The target is a pyrin domain-containing protein from Aquarana catesbeiana.

Target sequence: MATSSSSQGSASGVLGKVPQTPGDLIIYSLEDLKGSDFKRFRNKLSDFSYGDKRPIPQGRLENADWITTKDLLIVTYGEEGALDVTIHVLTLISLMGPANDLQERRAQHGELSSITTIS

Starting nanobody binder, numbered sequentially along the chain: QVQLQESGGGLVQAGGSLRLSCAASGSVSGINAMGWYRQAPGKQRELVAHSLTPRAIAYADSVKGRFTISRDNAKNTVYLQMNSLKPEDTAVYYCNAIIFLRGRGADEYWGQGTQVTVSS

Predicted complex (target, then binder):
Amino acid sequence: MATSSSSQGSASGVLGKVPQTPGDLIIYSLEDLKGSDFKRFRNKLSDFSYGDKRPIPQGRLENADWITTKDLLIVTYGEEGALDVTIHVLTLISLMGPANDLQERRAQHGELSSITTIS
Amino acid sequence: QVQLQESGGGLVQAGGSLRLSCAASGSVSGINAMGWYRQAPGKQRELVAHSLTPRAIAYADSVKGRFTISRDNAKNTVYLQMNSLKPEDTAVYYCNAIIFLRGRGADEYWGQGTQVTVSS
Repeated sequence: MATSSSSQGSASGVLGKVPQTPGDLIIYSLEDLKGSDFKRFRNKLSDFSYGDKRPIPQGRLENADWITTKDLLIVTYGEEGALDVTIHVLTLISLMGPANDLQERRAQHGELSSITTIS
Repeated sequence: QVQLQESGGGLVQAGGSLRLSCAASGSVSGINAMGWYRQAPGKQRELVAHSLTPRAIAYADSVKGRFTISRDNAKNTVYLQMNSLKPEDTAVYYCNAIIFLRGRGADEYWGQGTQVTVSS
């Protein structure tokens, strides 16, 4: 009897354990930053006004970890706004790699909802 | 390769208004963010206003309420409406554009700058 079954690797866990929520995407991006870059991010985040929202107070951000920072972003700007602001602040502090990575991951997650596109 | 061309600078009295324009040409599909920086003599270049999306628009505190950034994506043009101008707004204003490259970070482009001079 010929052996006909080919071995099949498990591909569970998907292509890199993609985060599930906007908050997860933000944490994933921030936790990879060097400590000095994360401090620059928090400082820059408190310097600018976005939309009609007041900046997140410096005192709330000064010693915030990634999770606290993500929570503050979402509370202040909403889930989609938090993603937009995070990408933008990363861009404005010249962390173009991290900014692009987050933008690509956001686009992949929102593709179904935001690809009401040309047709 | 994107070229940015600013226009609209000039001399204006304090309290007056100017509208800067920056038109992008070349490989302009995919421009993600556009904005304005300025540099006064002897100072570092500083952010004035920058837009990633309609919801992600940043303003320097010194210009908030007086300046408004807007974009016309069909023309690949960003504008800066500058009202209630003050002598301290005197600077060269530079247009900035950022294109995220799939899997490769981003390209950043700068215009040549346009002079804004606010006389007292």

All structures here, and all verdicts on whether a change helps, harms or preserves binding, are computed rather than measured.

Problem: What does methionine in place of the binder's Leu52, in CDR2, do?

Solution: It is predicted to impair binding greatly. Leu52 rests against the target's helical residues Ile87 and His88, whereas methionine keeps only Ile87. The binder shifts, losing contacts with target Phe48, Asp84 and His88, so the flexible side chain may anchor it less well here.

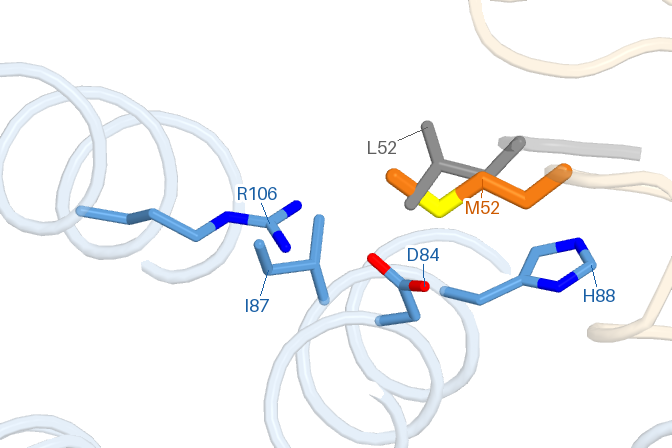
Methionine (orange) in place of Leu52 (gray), with target Asp84, Ile87, His88 and Arg106 in blue. Here and below, any dashes link polar atoms that lie close in one sampled model; the text follows the consensus of the predictions, so the two can differ.

Problem: How does leucine in place of His50, in CDR2, fare?

Solution: The variant is far less likely to bind, by the model. His50 hydrogen-bonds to target His88 and lies against Leu92. Leucine's side chain cannot form that bond, which may be why no reliable binding arrangement emerges.

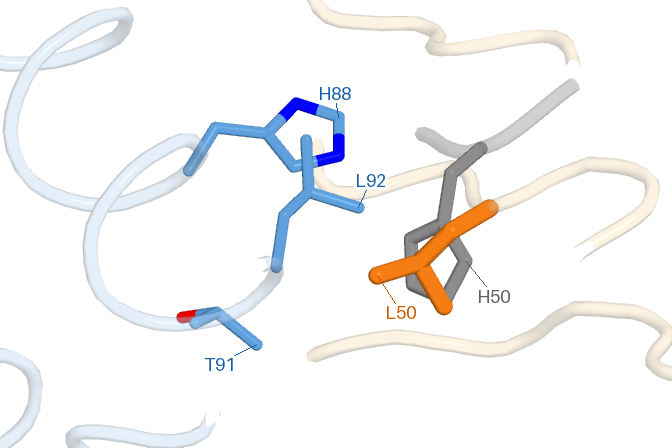
Leucine in place of His50, with target His88, Thr91 and Leu92.

Problem: What if methionine in place of Leu52 comes with two CDR3 replacements, threonine in place of Arg102 and glycine in place of Arg104?

Solution: The calculation favors this trio, which becomes the reference, the design to beat. Met52 now reaches target Ile87, His88 and Thr91, while positions 102 and 104 only graze the target before and after. Since methionine alone does badly, the CDR3 changes apparently matter, but the contacts do not reveal how or which.

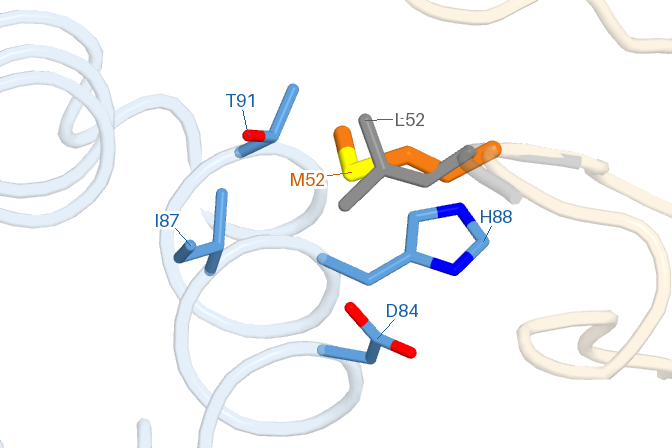
Methionine in place of Leu52, with target Asp84, Ile87, His88 and Thr91.

Problem: What comes of alanine in place of Gly105, in CDR3?

Solution: This is a poorer predicted binder. The backbone hydrogen bond to target Asn100 survives, so contacts do not explain the decline. The loop may need glycine's flexibility.

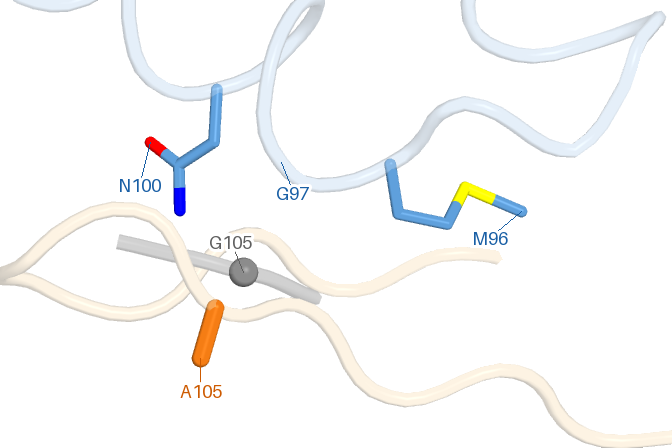
Alanine in place of Gly105, with target Met96, Gly97 and Asn100.

Problem: How does serine in place of Ala56, in CDR2, compare with the reference?

Solution: It is predicted to improve binding and is carried forward. Serine keeps alanine's backbone hydrogen bond to target His88, adds another through its hydroxyl, and leans on Tyr50 instead of Asp84. The extra bond, gained with little bulk, plausibly accounts for the benefit.

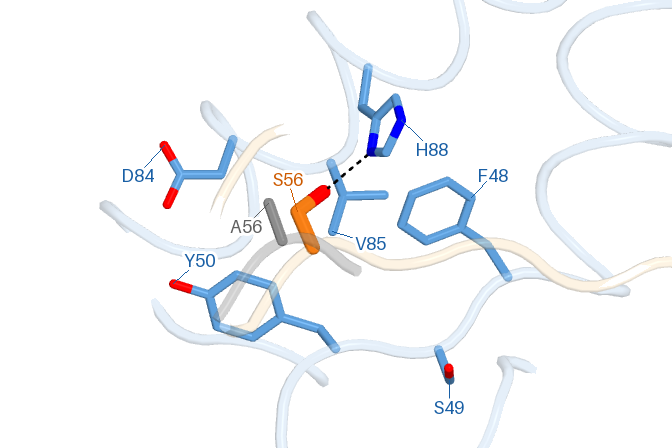
Serine in place of Ala56, with target residues including Tyr50, Asp84 and His88.

Problem: What is the effect of threonine in place of Tyr59, in CDR2?

Solution: By the model, the design is more likely to bind, and it becomes the reference. Tyrosine hardly meets target Asp47, whereas Thr59 forms a backbone-to-backbone hydrogen bond with it. The smaller side chain may let the main chains approach.

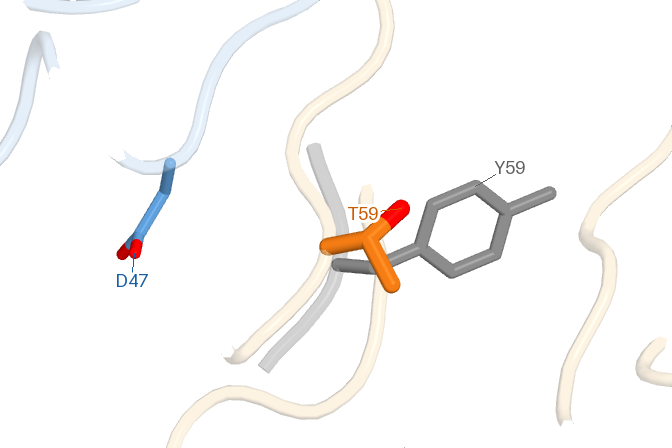
Threonine in place of Tyr59, with target Asp47.

Problem: How does proline in place of Leu101, in CDR3, turn out?

Solution: The calculation disfavors it. The backbone bond to target Asn100 remains, but binder Ile98 loses Met96, and binder Phe100 trades Gln103 for Thr91. Proline's rigid ring probably reshapes the loop.

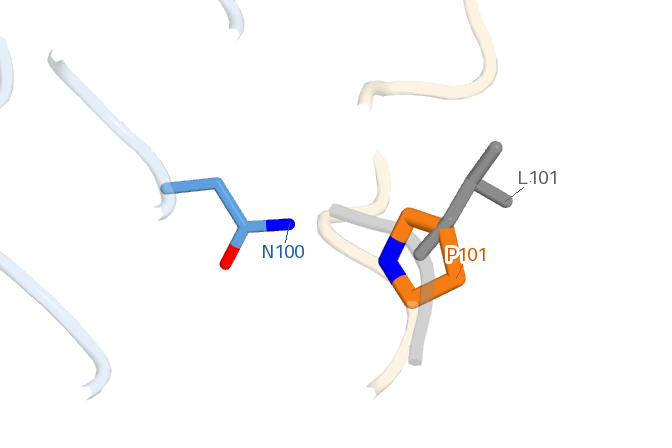
Proline in place of Leu101, with target Asn100.

Problem: This round puts asparagine in place of Ser51 and lysine in place of Ser56 in CDR2, and leucine in place of Phe100 in CDR3. What follows?

Solution: The result is a much poorer predicted binder, which the model cannot place reliably. In the reference, Ser51 only brushes target His88, Ser56 bonds to it, and Phe100 covers Ile87, Ala99, Asn100 and Gln103. Lysine may be too long, or leucine too small, but the effects cannot be separated.

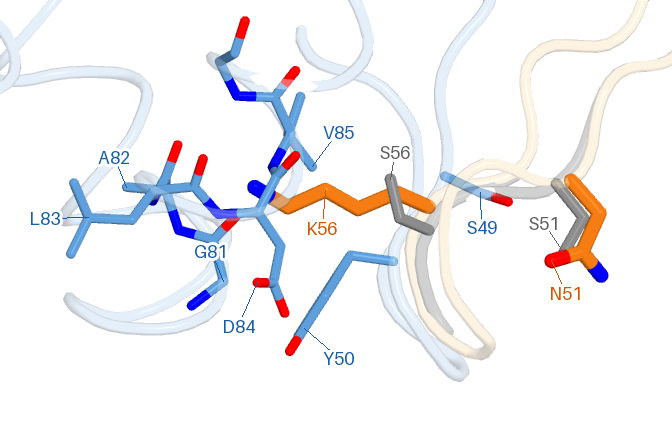
Lysine in place of Ser56 and asparagine in place of Ser51, overlaid on the reference pose, with target residues including Ser49, Tyr50 and Asp84.

Problem: What about valine in place of Ser56 alone?

Solution: It is strongly disfavored by the calculation. Valine touches target Tyr50, Asp84, Val85 and His88, but both hydrogen bonds to His88 vanish. Binder Met52, Arg55 and Thr59 lose contacts too, suggesting that the branched side chain pushes CDR2 out of position.

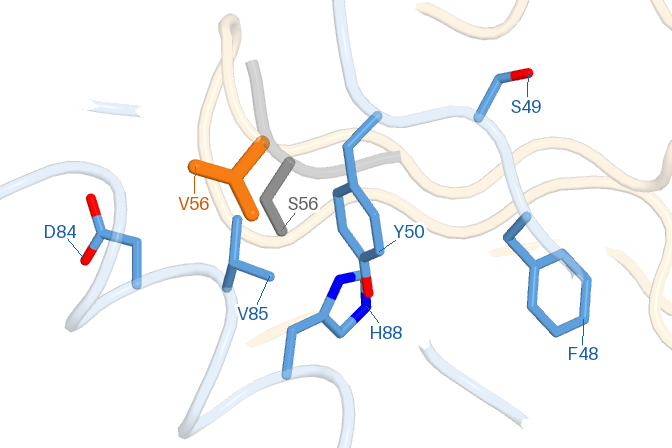
Valine in place of Ser56, with target residues including Tyr50, Asp84, Val85 and His88.

Problem: How do isoleucine in place of Thr53 and lysine in place of Arg55, both in CDR2, fare with tyrosine in place of Phe100?

Solution: Predicted binding is about unchanged, and the reference stays. Position 53 gives up only marginal contact, and Lys55 meets target Tyr50 and Gly51 as arginine does. Tyr100 gains a hydrogen bond to target Thr91 but loses Gln103, while Met52 loses Thr91 and Ser56 its backbone bond to His88. Gains and losses may cancel.

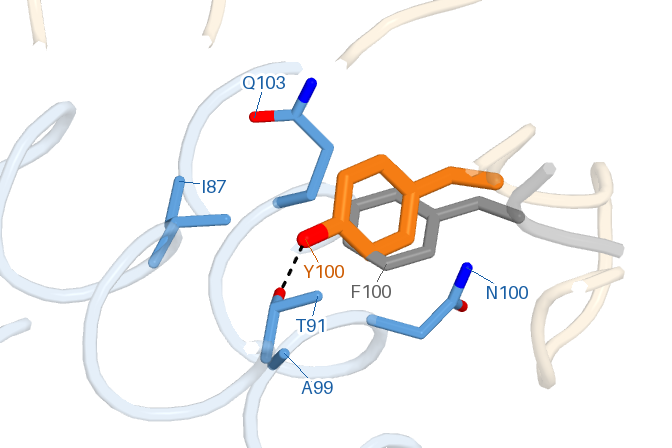
Tyrosine in place of Phe100, with target Ile87, Thr91, Ala99, Asn100 and Gln103.

Problem: What happens with glutamine in place of Met52 and glutamate in place of Ile57 in CDR2, plus serine in place of Ala106 in CDR3?

Solution: The model finds binding far less likely and yields no dependable complex. In the reference, Met52 lies on the target helix, Ile57 pairs its backbone with target Ser49, and Ala106 touches target Met96. Making all three polar may weaken hydrophobic packing, though no single replacement can be blamed.

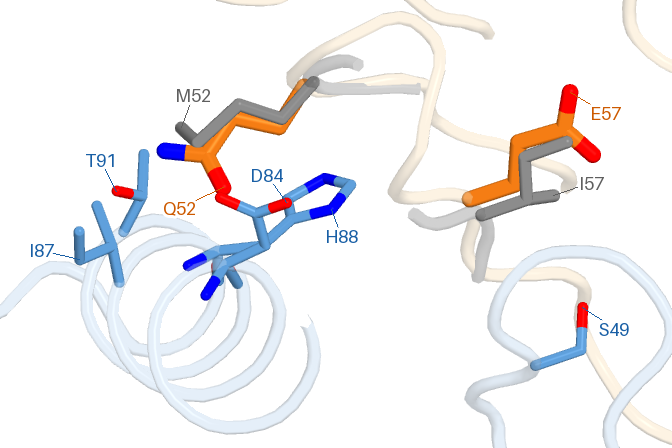
Glutamine in place of Met52 and glutamate in place of Ile57, overlaid on the reference pose, with target residues including Ser49, Ile87 and His88.

Problem: What does asparagine in place of His50 do?

Solution: The calculation weighs heavily against it. Contact with target Leu92 persists, but the hydrogen bond to His88 disappears. Together with the leucine result, this suggests that histidine's reach and bonding geometry matter more than polarity alone.

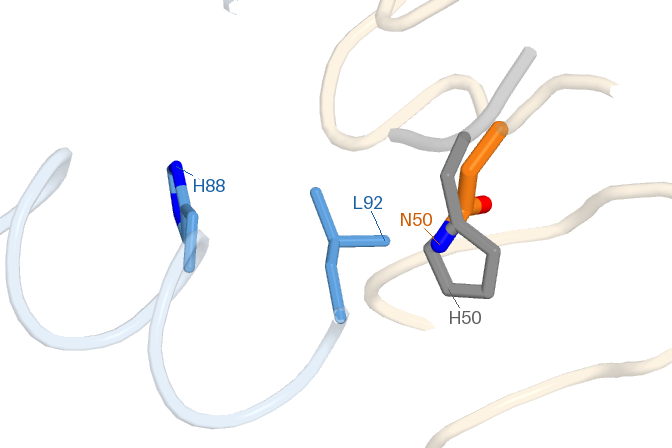
Asparagine in place of His50, with target His88 and Leu92.

Problem: How does the reference respond to lysine in place of Arg55, serine in place of Ile57 and, in CDR3, tyrosine in place of Ile98?

Solution: Together they are predicted to impair binding severely. Each keeps its target partners: Tyr50 and Gly51 for position 55, Ser49 for 57, and Thr91 and Met96 for 98. However, binder His50 loses its hydrogen bond to His88, a possible cause. Lys55 is tolerated in an earlier combination, which casts suspicion on the other two.

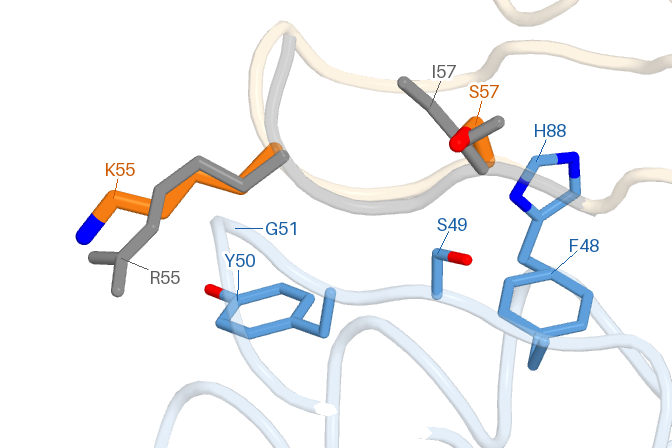
Lysine in place of Arg55 and serine in place of Ile57, with target residues including Ser49, Tyr50 and Gly51.

Problem: What results from tyrosine in place of Ile57 alone?

Solution: It makes a far poorer predicted binder. Tyrosine keeps the backbone bond to target Ser49 and adds packing there, while binder Gly103 gains a bond to Glu104. These contacts leave the decline unexplained.

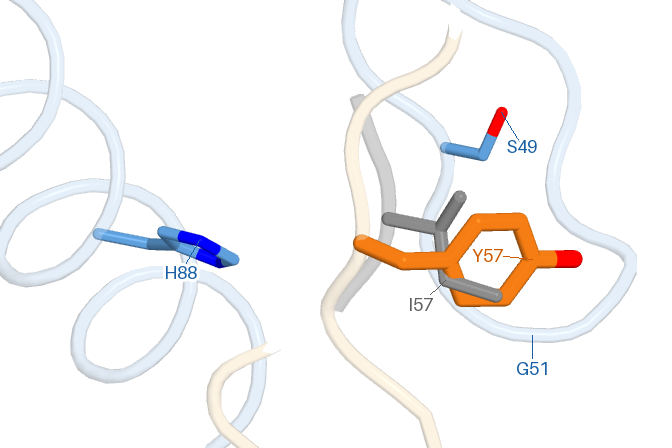
Tyrosine in place of Ile57, with target Ser49, Gly51 and His88.

Problem: How does glutamine in place of Ala58, in CDR2, perform?

Solution: Binding becomes much less likely, by the model. Alanine sits against target Phe48. Glutamine also reaches Leu92 and hydrogen-bonds to the backbone of Asp47 and Ser49, but binder Ile57 and Thr59 lose their own backbone bonds to those two residues. The longer side chain seems to displace the main-chain pairing.

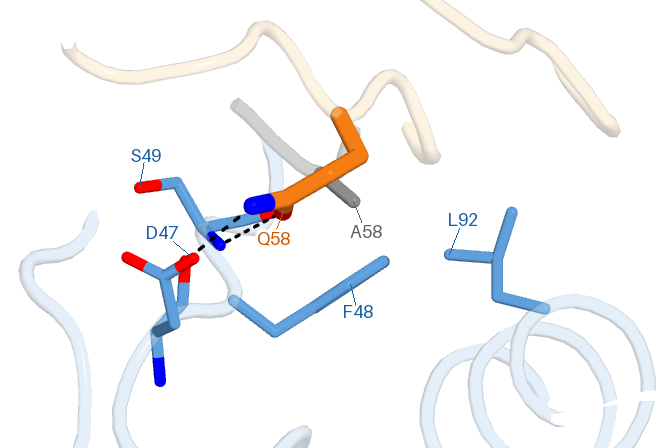
Glutamine in place of Ala58, with target Asp47, Phe48, Ser49 and Leu92.

Problem: What comes of phenylalanine in place of Arg55, asparagine in place of Thr59 and, in CDR3, histidine in place of Gly103?

Solution: The calculation has no real preference, so the reference stands. Phe55 keeps the contacts with target Tyr50 and Gly51, Asn59 keeps the backbone bond to Asp47, and position 103 loses only a faint touch on Glu104. Backbone bonding at 55 and 59 may explain the tolerance for different side chains.

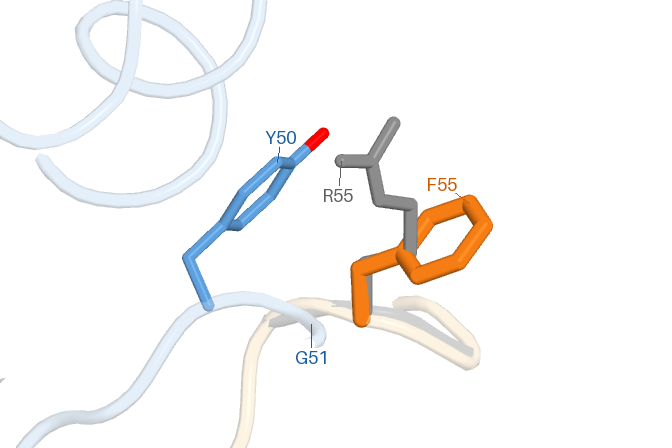
Phenylalanine in place of Arg55, with target Tyr50 and Gly51.

Problem: What is the outcome of aspartate in place of Ser56, tyrosine in place of Phe100 and asparagine in place of Gly104?

Solution: This set is strongly disfavored by the calculation, with no trustworthy placement on the target. Aspartate would bring a negative charge near target Asp84, where serine bonds to His88. That makes it a plausible culprit, since Tyr100 is tolerated in another combination and Gly104 scarcely meets the target, but this round does not isolate it.

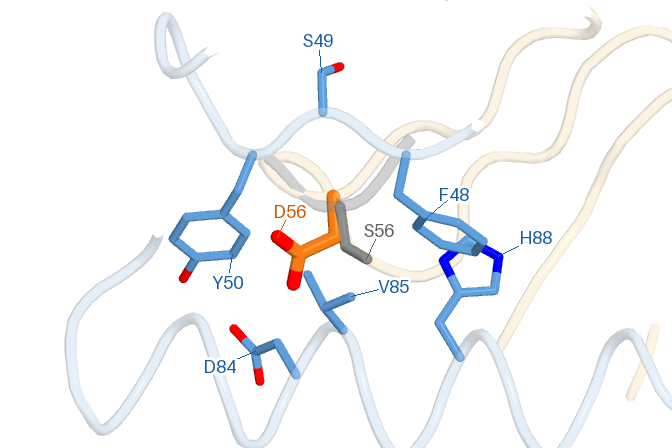
Aspartate in place of Ser56, overlaid on the reference pose, with target residues including Tyr50, Asp84 and His88.

The best design overall carries Met52, Ser56, Thr59, Thr102 and Gly104. It is a far better predicted binder than the starting nanobody, with a confidently modelled interface.

Its sequence: QVQLQESGGGLVQAGGSLRLSCAASGSVSGINAMGWYRQAPGKQRELVAHSMTPRSIATADSVKGRFTISRDNAKNTVYLQMNSLKPEDTAVYYCNAIIFLTGGGADEYWGQGTQVTVSS

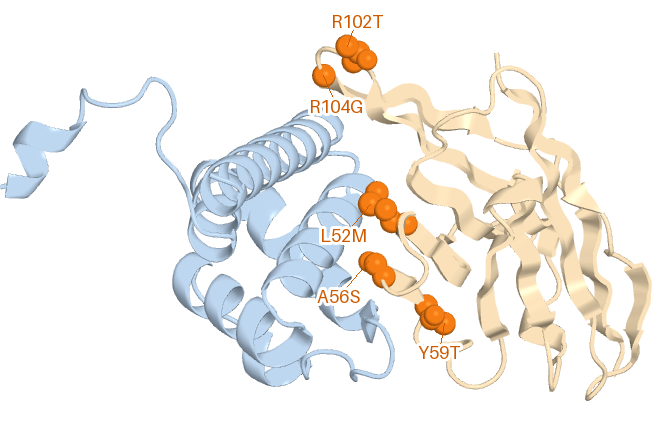
The final complex, with the target pale blue, the binder pale orange and side chains that differ from the start as orange spheres.

The predictions favor a binder that grips two neighboring features of this target. Along the edge from target Asp47 to Gly51, they favor backbone pairing through binder positions 55, 57 and 59. Position 55 appears to accept varied side chains, while isoleucine does best at 57, a small alanine at 58, and threonine beats tyrosine at 59.

On the helical face, they favor histidine at binder position 50 and a small serine at 56, both hydrogen-bonded to target His88. Hydrophobic side chains cover the surrounding surface: Met52, favored only alongside Thr102 and Gly104, on Ile87, His88 and Thr91; Ile98 and Ala106 on Met96; and an aromatic ring at 100 between target Ile87 and Asn100.

The predictions argue against replacing His50, adding bulk at 56, 57 or 58, and stiffening CDR3 at 101 or 105, whose backbones bond to target Asn100. Extra contacts bring no predicted benefit when they cost the hydrogen bonds to His88 or the backbone pairing.